The target is a bacterial response regulatory domain-containing protein.

Target sequence: MKEKILVVDDEEGIRFSFAELLKSEGYSVATADSLKNCRSIVDQENFDLIILDVGLGSENSIEAMDELKNRQPHCGIVVITGNPRVQGLVNARNRGAIDYLVKPVHRASLLYNVKKSLASQAKINQMR

Starting binder: DEKEILKIILKSLEESFPILFGVYQEMEKEGLAEDSEVKKLIAKIMFSLNNSIIEVEFLIEEEEQ

The two are predicted to dock like this:
């Protein structure tokens, strides 16, 4: 099975390390360095999971979640942040995020969370 | 069975989350500083609770296979 994952993070090192790790596990991976880039990519391709960084410069990623879910209703969203905030957690949960991860996210934790998130979203999609 | 125990745990965790958020909101309404140790503690508990909820949900889904 080759699930397709979009990694959205403005930090090049994180984008490359997450993408390479996920590719090594057999996933198809695309990357975006901004919400603008993310929007362009999701207009062109369908994804099973988006790993979405909260701290994308001046843009609020959590507020964009409704737009992304409308564009790809079968895609799961996992929020990741280096600056966790309670309101961010609550907003992410209320907008349907599968998980809320705090950086740094180690290799084993990323792989476990991705596997878990894909399984959860696939179950939700089967119920529809 | 284990699936029913997990559902009971999940219900308890899900009920706790909004209670803690309510406490957090009252602390903000009362003007507690962002560096308040109690405010930080409640935030830490809420993040841990969220992680546990997701883990329990995943375990329930594996039992349904």
């Amino acid at each position: 099975m080759k699930e397709k994952i979009l990694v959205v993070d403005d930090e090049e090192g994180i984008r490359f390390s997450f993408a390479e790790l996920l590719k090594s596990e057999g996933y198809s991976v695309a990357t975006a360095d901004s919400l603008k880039n993310c929007r362009s990519i999701v207009d062109q391709e369908n994804f099973d999971l988006i790993i979405l960084d909260v701290g994308l410069g001046s843009e609020n990623s959590i507020e964009a979640m409704d737009e992304l879910k409308n564009r790809q209703p079968h895609c799961g969203i996992v929020v990741i942040t280096g600056n966790p905030r309670v309101q961010g957690l609550v907003n992410a949960r209320n907008r349907g995020a599968i998980d809320y991860l705090v950086k740094p996210v180690h290799r084993a934790s990323l792989l476990y969370n991705v596997k878990k998130s894909l399984a959860s979203q696939a179950k939700i999609n089967q119920m529809r | 069975d284990e699936k029913e125990i997990l559902k009971i745990i999940l219900k308890s965790l899900e009920e706790s989350f909004p209670i803690l958020f309510g406490v957090y909101q009252e602390m903000e309404k009362e003007g507690l500083a962002e560096d308040s140790e109690v405010k930080k503690l409640i935030a830490k508990i809420m993040f841990s609770l969220n992680n546990s909820i997701i883990e329990v949900e995943f375990l329930i889904e594996e039992e349904e296979q």

Every structure and binding outcome discussed here is computed, not measured.

What happens with Y24M+F47W+N50E+F58T? The binder's Tyr24 touches target Val86, and Phe47 lies against Pro84, Arg85, Leu89 and Tyr100. Its Asn50 meets Leu89 and hydrogen-bonds to Arg93, while Phe58 covers Tyr112 and Lys116.

Result: The variant ranks lower than the starting binder, which remains the working design. No reliable pose emerges, so no single swap can be blamed.

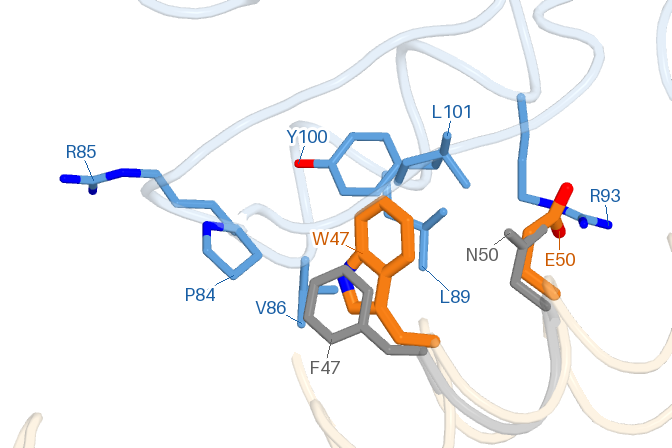
F47W and N50E are overlaid on the starting pose near Leu89, Arg93 and Tyr100, with old side chains gray, new ones orange and target residues blue. These views use one predicted model apiece and draw its polar contacts as dashes; the text goes by what most predictions agree on, which may be fewer bonds.

How does F47E+F58I+E61L+E64Q fare? Besides replacing both of those phenylalanines, it changes binder Glu61, which hydrogen-bonds to target Ser120 and touches Lys123, and Glu64, which forms a salt bridge with Lys123.

Result: Predicted binding is reduced, and the binder cannot be placed with confidence. A charge on the largely nonpolar patch around target Leu89 may be costly.

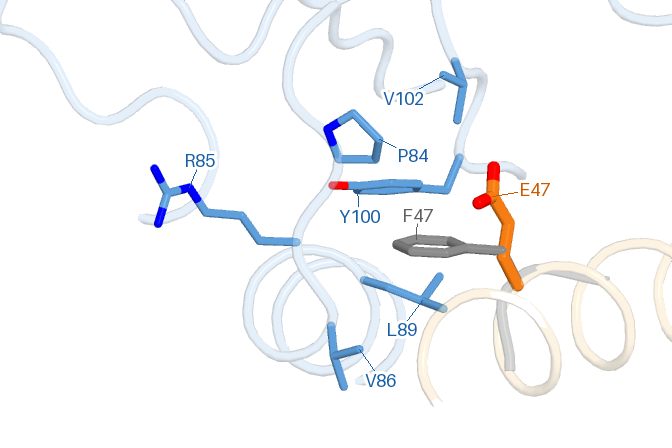
F47E is overlaid on the starting pose beside target Pro84, Leu89 and Tyr100.

What about N50D+I53F? Binder Asn50 hydrogen-bonds to target Arg93, which Ile53 only grazes.

Result: The combination is predicted to be deleterious and leaves the pose uncertain. Aspartate could in principle pair with arginine, but target Asp99 is also nearby and might repel it.

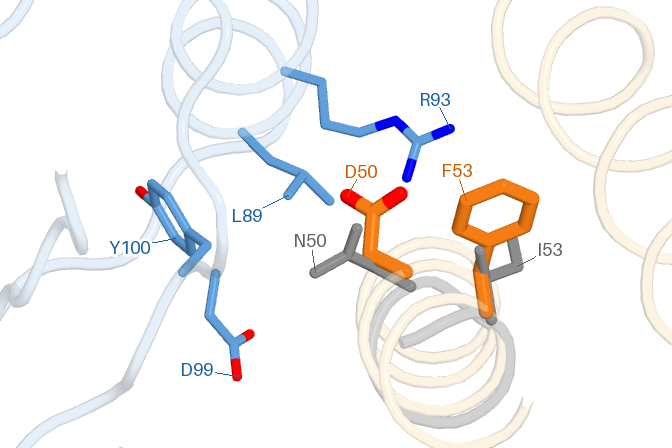
N50D and I53F are overlaid on the starting pose near target Arg93 and Asp99.

Where does M46K+N50L+F58I+E61R lead? Binder Met46 rests on target Val86, Asn50 on Leu89 and Arg93, Phe58 on Tyr112 and Lys116, and Glu61 on Ser120 and Lys123.

Result: This variant ranks lower, with no dependable pose. One possible cause is added positive charge facing a surface already rich in arginine and lysine.

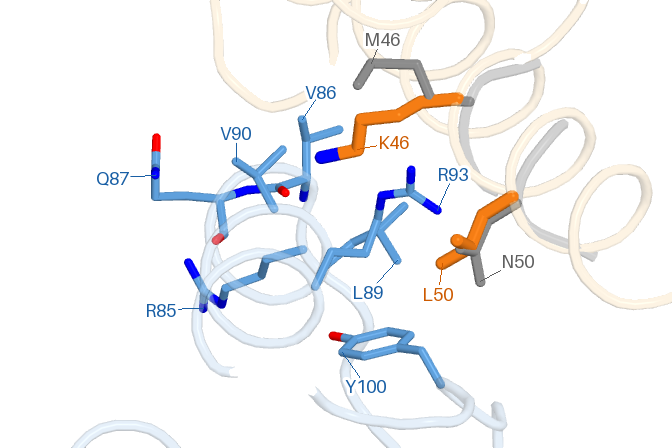
N50L and M46K are overlaid on the starting pose near target Val86, Leu89 and Arg93.

What does A43G+F58Y do? The binder's Ala43 brushes target Val86, and its Phe58 sits against Tyr112 and Lys116.

Result: Predicted binding is reduced, and the placement is unresolved. Glycine tends to destabilize helices, so it may weaken the binder's second helix.

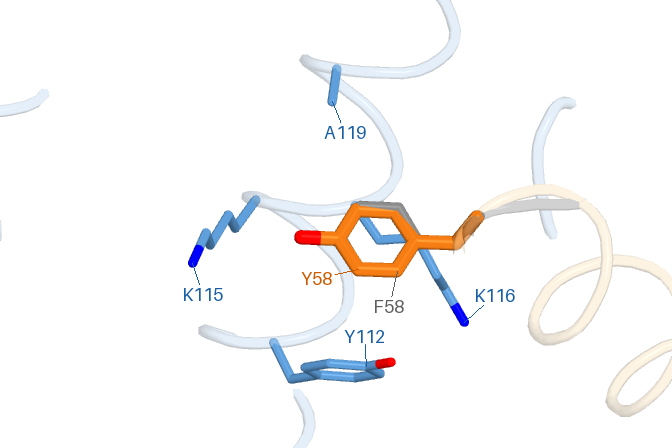
F58Y is overlaid on the starting pose beside target Tyr112 and Lys116.

And Y24F+D35G? Binder Tyr24 contacts target Val86, whereas Asp35 lies in a loop without lasting target contact.

Result: The pair is predicted to be deleterious and yields no trustworthy pose. The contacts do not reveal whether the missing hydroxyl or the looser loop matters.

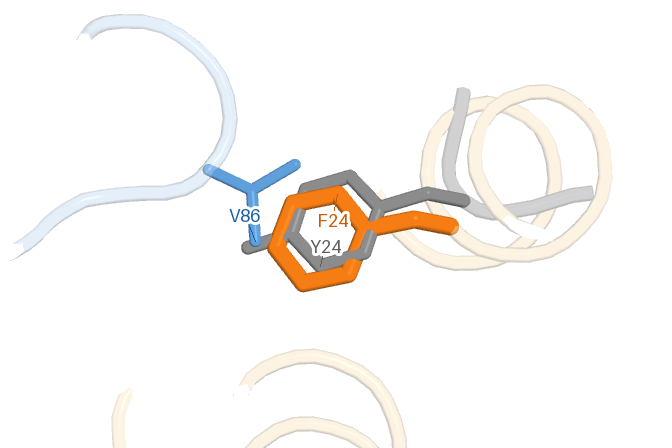
Y24F is shown with target Val86.

How does the binder respond to F17M+Y24P+N50D+E64D? Its Phe17 lies across target Leu89, Val90 and Arg93. Its Tyr24 meets Val86, Asn50 bonds to Arg93, and Glu64 pairs with Lys123.

Result: The variant ranks lower and has no convincing placement. Proline lacks a backbone hydrogen-bond donor and could disrupt the first helix, though the other swaps may contribute.

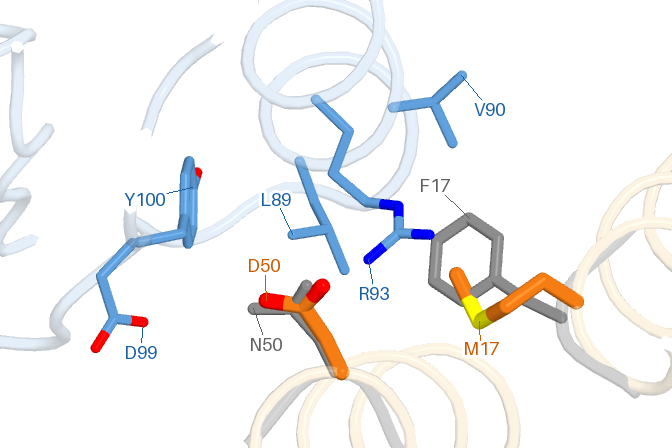
N50D and F17M are overlaid on the starting pose near target Leu89, Val90 and Arg93.

What follows from F47D+N50S? Binder Phe47 covers target Pro84, Arg85, Leu89 and Tyr100, and Asn50 reaches Leu89 and Arg93.

Result: Predicted binding is reduced, again without a reliable pose. As with glutamate, an acid at position 47 plausibly suits this nonpolar patch poorly.

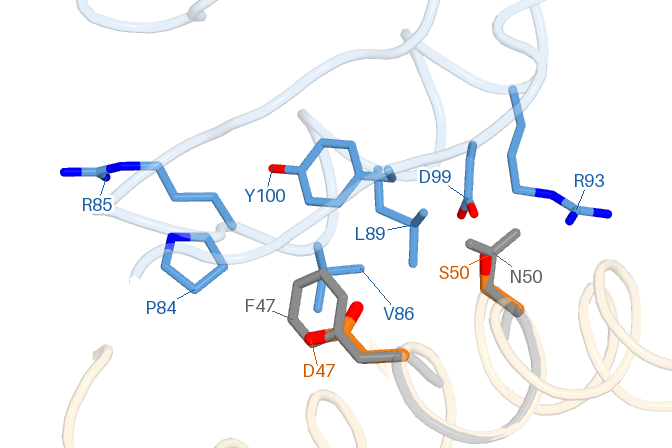
F47D and N50S are overlaid on the starting pose near target Leu89, Arg93 and Tyr100.

What is the effect of F21V+F58Y? The binder's Phe21 touches target Val86 and Val90, and its Phe58 touches Tyr112 and Lys116.

Result: The pair is predicted to be roughly neutral and is not kept. Binder Tyr58 retains the old ring's partners, while Val21 reaches only Val90, and Phe17 loses Val90. Tyrosine seems tolerated at 58, which casts suspicion on the glycine in A43G+F58Y.

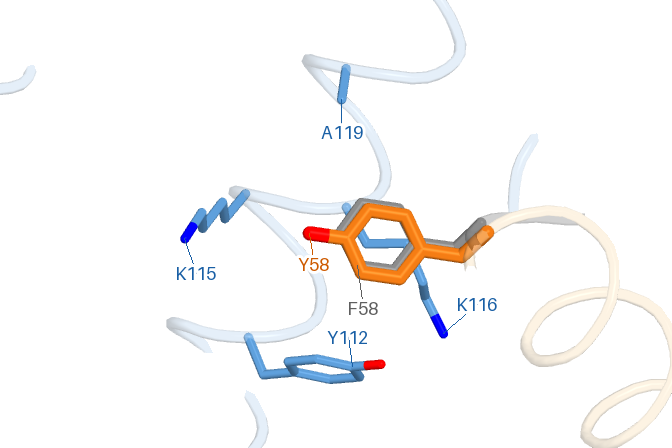
F58Y is shown beside target Tyr112 and Lys116.

How about F21I+I53Q? Binder Phe21 spans target Val86 and Val90, while Ile53 skims Arg93.

Result: The variant ranks lower, its pose in doubt. Since the similar valine is tolerated at 21, losing nonpolar Ile53 may be the problem, but this is not tested alone.

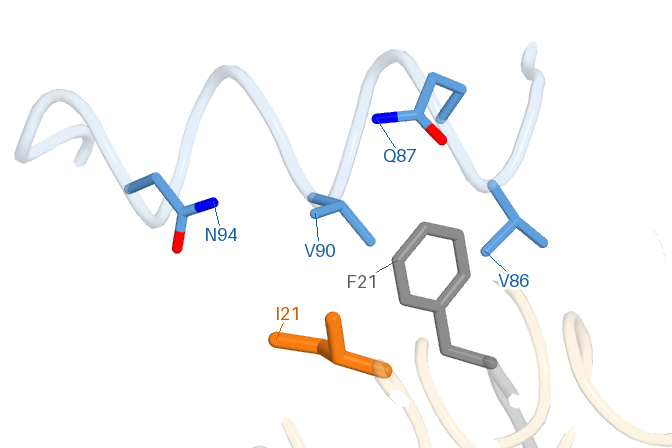
F21I is overlaid on the starting pose near target Val86 and Val90.

What comes of F58Y+E61N? Binder Phe58 rests on target Tyr112 and Lys116, and Glu61 hydrogen-bonds to Ser120 and touches Lys123.

Result: Predicted binding is improved, and this becomes the working design. Binder Tyr58 now lies against Lys116 and Ala119, and Asn61 keeps only Lys123. The Ser120 hydrogen bond appears dispensable, but the contacts do not explain the gain.

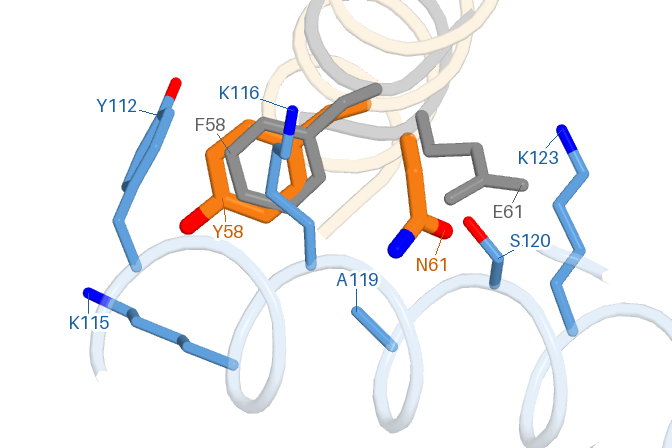
F58Y and E61N are shown with target Lys116, Ala119, Ser120 and Lys123.

What does N50F+I54T+E55Q+I60T bring? Binder Asn50 meets target Leu89 and Arg93, and Ile54 meets Asp99 and Lys116. Its Glu55 hydrogen-bonds to Tyr112 and forms a salt bridge with Lys116, while Ile60 has no lasting contact.

Result: The modelled interface deteriorates, and the swaps are dropped. Binder Phe50 reaches Leu89, Arg93, Asp99 and Tyr100. New hydrogen bonds link binder Thr54 to Asp99 and Lys116, and binder Asn51 to Asp99 and the Tyr100 backbone. Gln55, however, merely touches target Tyr112, and losing the glutamate's polar bonds may outweigh these additions.

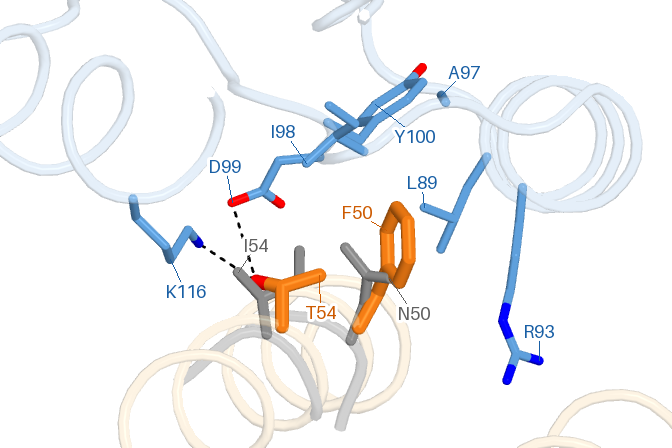
N50F and I54T are shown with target Leu89, Arg93, Asp99, Tyr100 and Lys116.

How does F47V+N51Q compare? In the working design, Phe47 contacts target Pro84, Arg85, Val86, Leu89 and Tyr100, and Asn51 grazes Asp99.

Result: The pair is predicted to be beneficial and joins the working design. Binder Val47 touches just Tyr100, and Gln51 brushes Asp99, Tyr100 and Leu101. A smaller nonpolar side chain might let the helix settle more comfortably, though either swap could be responsible.

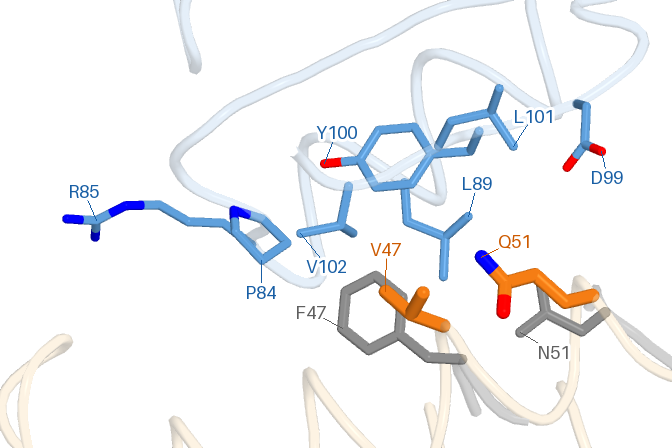
F47V and N51Q are shown near target Asp99, Tyr100 and Leu101.

What about Y24N+E55D? Binder Tyr24 leans on target Val86, and Glu55 bonds to both Tyr112 and Lys116.

Result: The modelled interface deteriorates, so the working design stands. Binder Asn24 still touches Val86 and Asp55 keeps the salt bridge, but loses Tyr112. Elsewhere, binder Gln51 gains a hydrogen bond to Asp99, and Asn50 stops resting against Arg93. Aspartate may be too short to serve both partners, and asparagine offers less nonpolar surface than tyrosine.

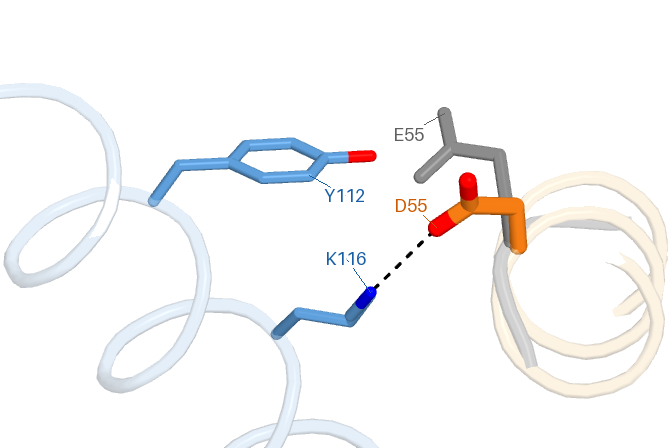
E55D is shown with target Tyr112 and Lys116.

What happens with F17W+P18N+I42L+N50F? Binder Phe17 covers target Leu89, Val90 and Arg93, Pro18 has no lasting contact, and Ile42 grazes Val86. Its Asn50 touches Leu89 and hydrogen-bonds to Arg93.

Result: Predicted binding is greatly improved, and all four swaps enter the working design. Binder Trp17 keeps the same partners, Leu42 settles on Val86, and Phe50 lies against Leu89, Arg93 and Tyr100, while Asn18 stays off the target. Binder Glu14 gains a salt bridge with Arg93, Tyr24 reaches Gln87 and Ala43 reaches Arg85, though Phe21 loses Val86.

Larger rings probably cover the leucine and the arginine's flat face better, and removing proline may steady the first helix. No swap earns the credit alone: N50F also appears in a lower-ranking variant.

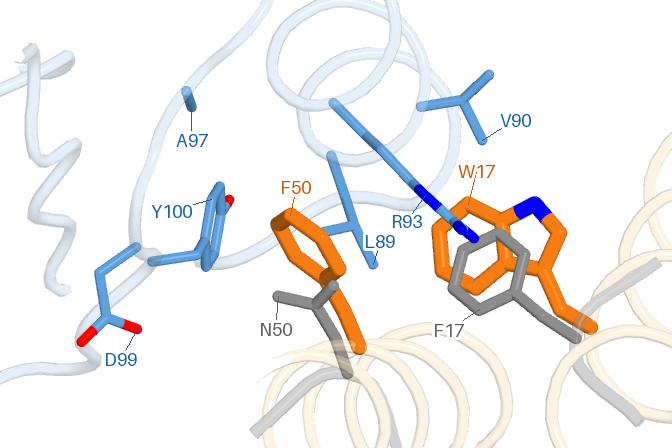
N50F and F17W are shown with target Leu89, Val90, Arg93 and Tyr100.

What does K39E+I53L do? Binder Lys39 lightly touches target Val86, as Ile53 does Arg93.

Result: Predicted binding is essentially unchanged, and neither swap is kept. Binder Glu39 forms a salt bridge with Arg85, touches Val86 and hydrogen-bonds to its backbone, while Leu53 still only skims Arg93. Such polar bonds may gain little where water competes for them.

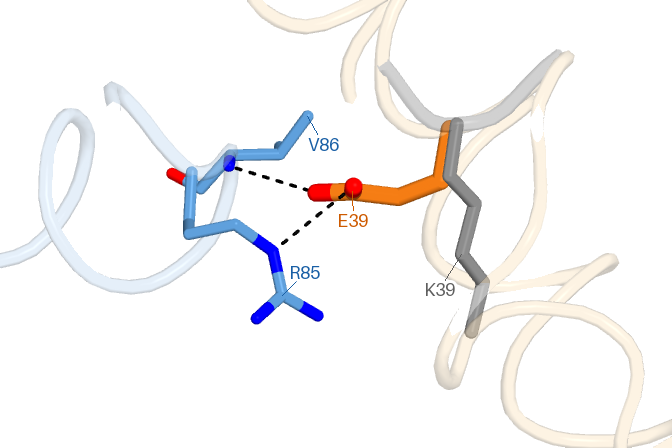
K39E is shown with target Arg85 and Val86.

The best design overall carries F17W+P18N+I42L+F47V+N50F+N51Q+F58Y+E61N. It ranks far higher than the start, and its interface is predicted with confidence.

Final binder: DEKEILKIILKSLEESWNILFGVYQEMEKEGLAEDSEVKKLLAKIMVSLFQSIIEVEYLINEEEQ

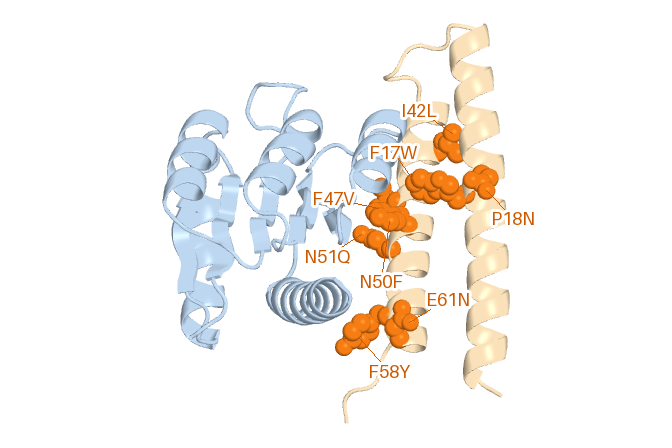
The whole final complex is shown with the target pale blue, the binder pale orange and the changed side chains as orange spheres.

What, then, does this target want? The predictions favor nonpolar cover over its Val86, Leu89, Val90 and Tyr100. The binder supplies this with rings at 17, 21, 24 and 50, and aliphatic side chains at 42, 43, 46 and 47, where valine suffices. Trp17 and Phe50 also lie against target Arg93, which pairs with binder Glu14.

Further along, the models favor binder Gln51 hydrogen-bonded to the target's Tyr100 backbone, Ile54 against Asp99, and a full-length glutamate at 55 joining Tyr112 and Lys116. Binder Tyr58 on Lys116 and Asn61 at Lys123 complete the interface.

Although the swaps are only tested in combination, the predictions argue against acids at binder positions 47 and 50, shortening or neutralizing Glu55, and introducing glycine or proline into the helices. Extra hydrogen bonds and salt bridges do not by themselves ensure better predicted binding.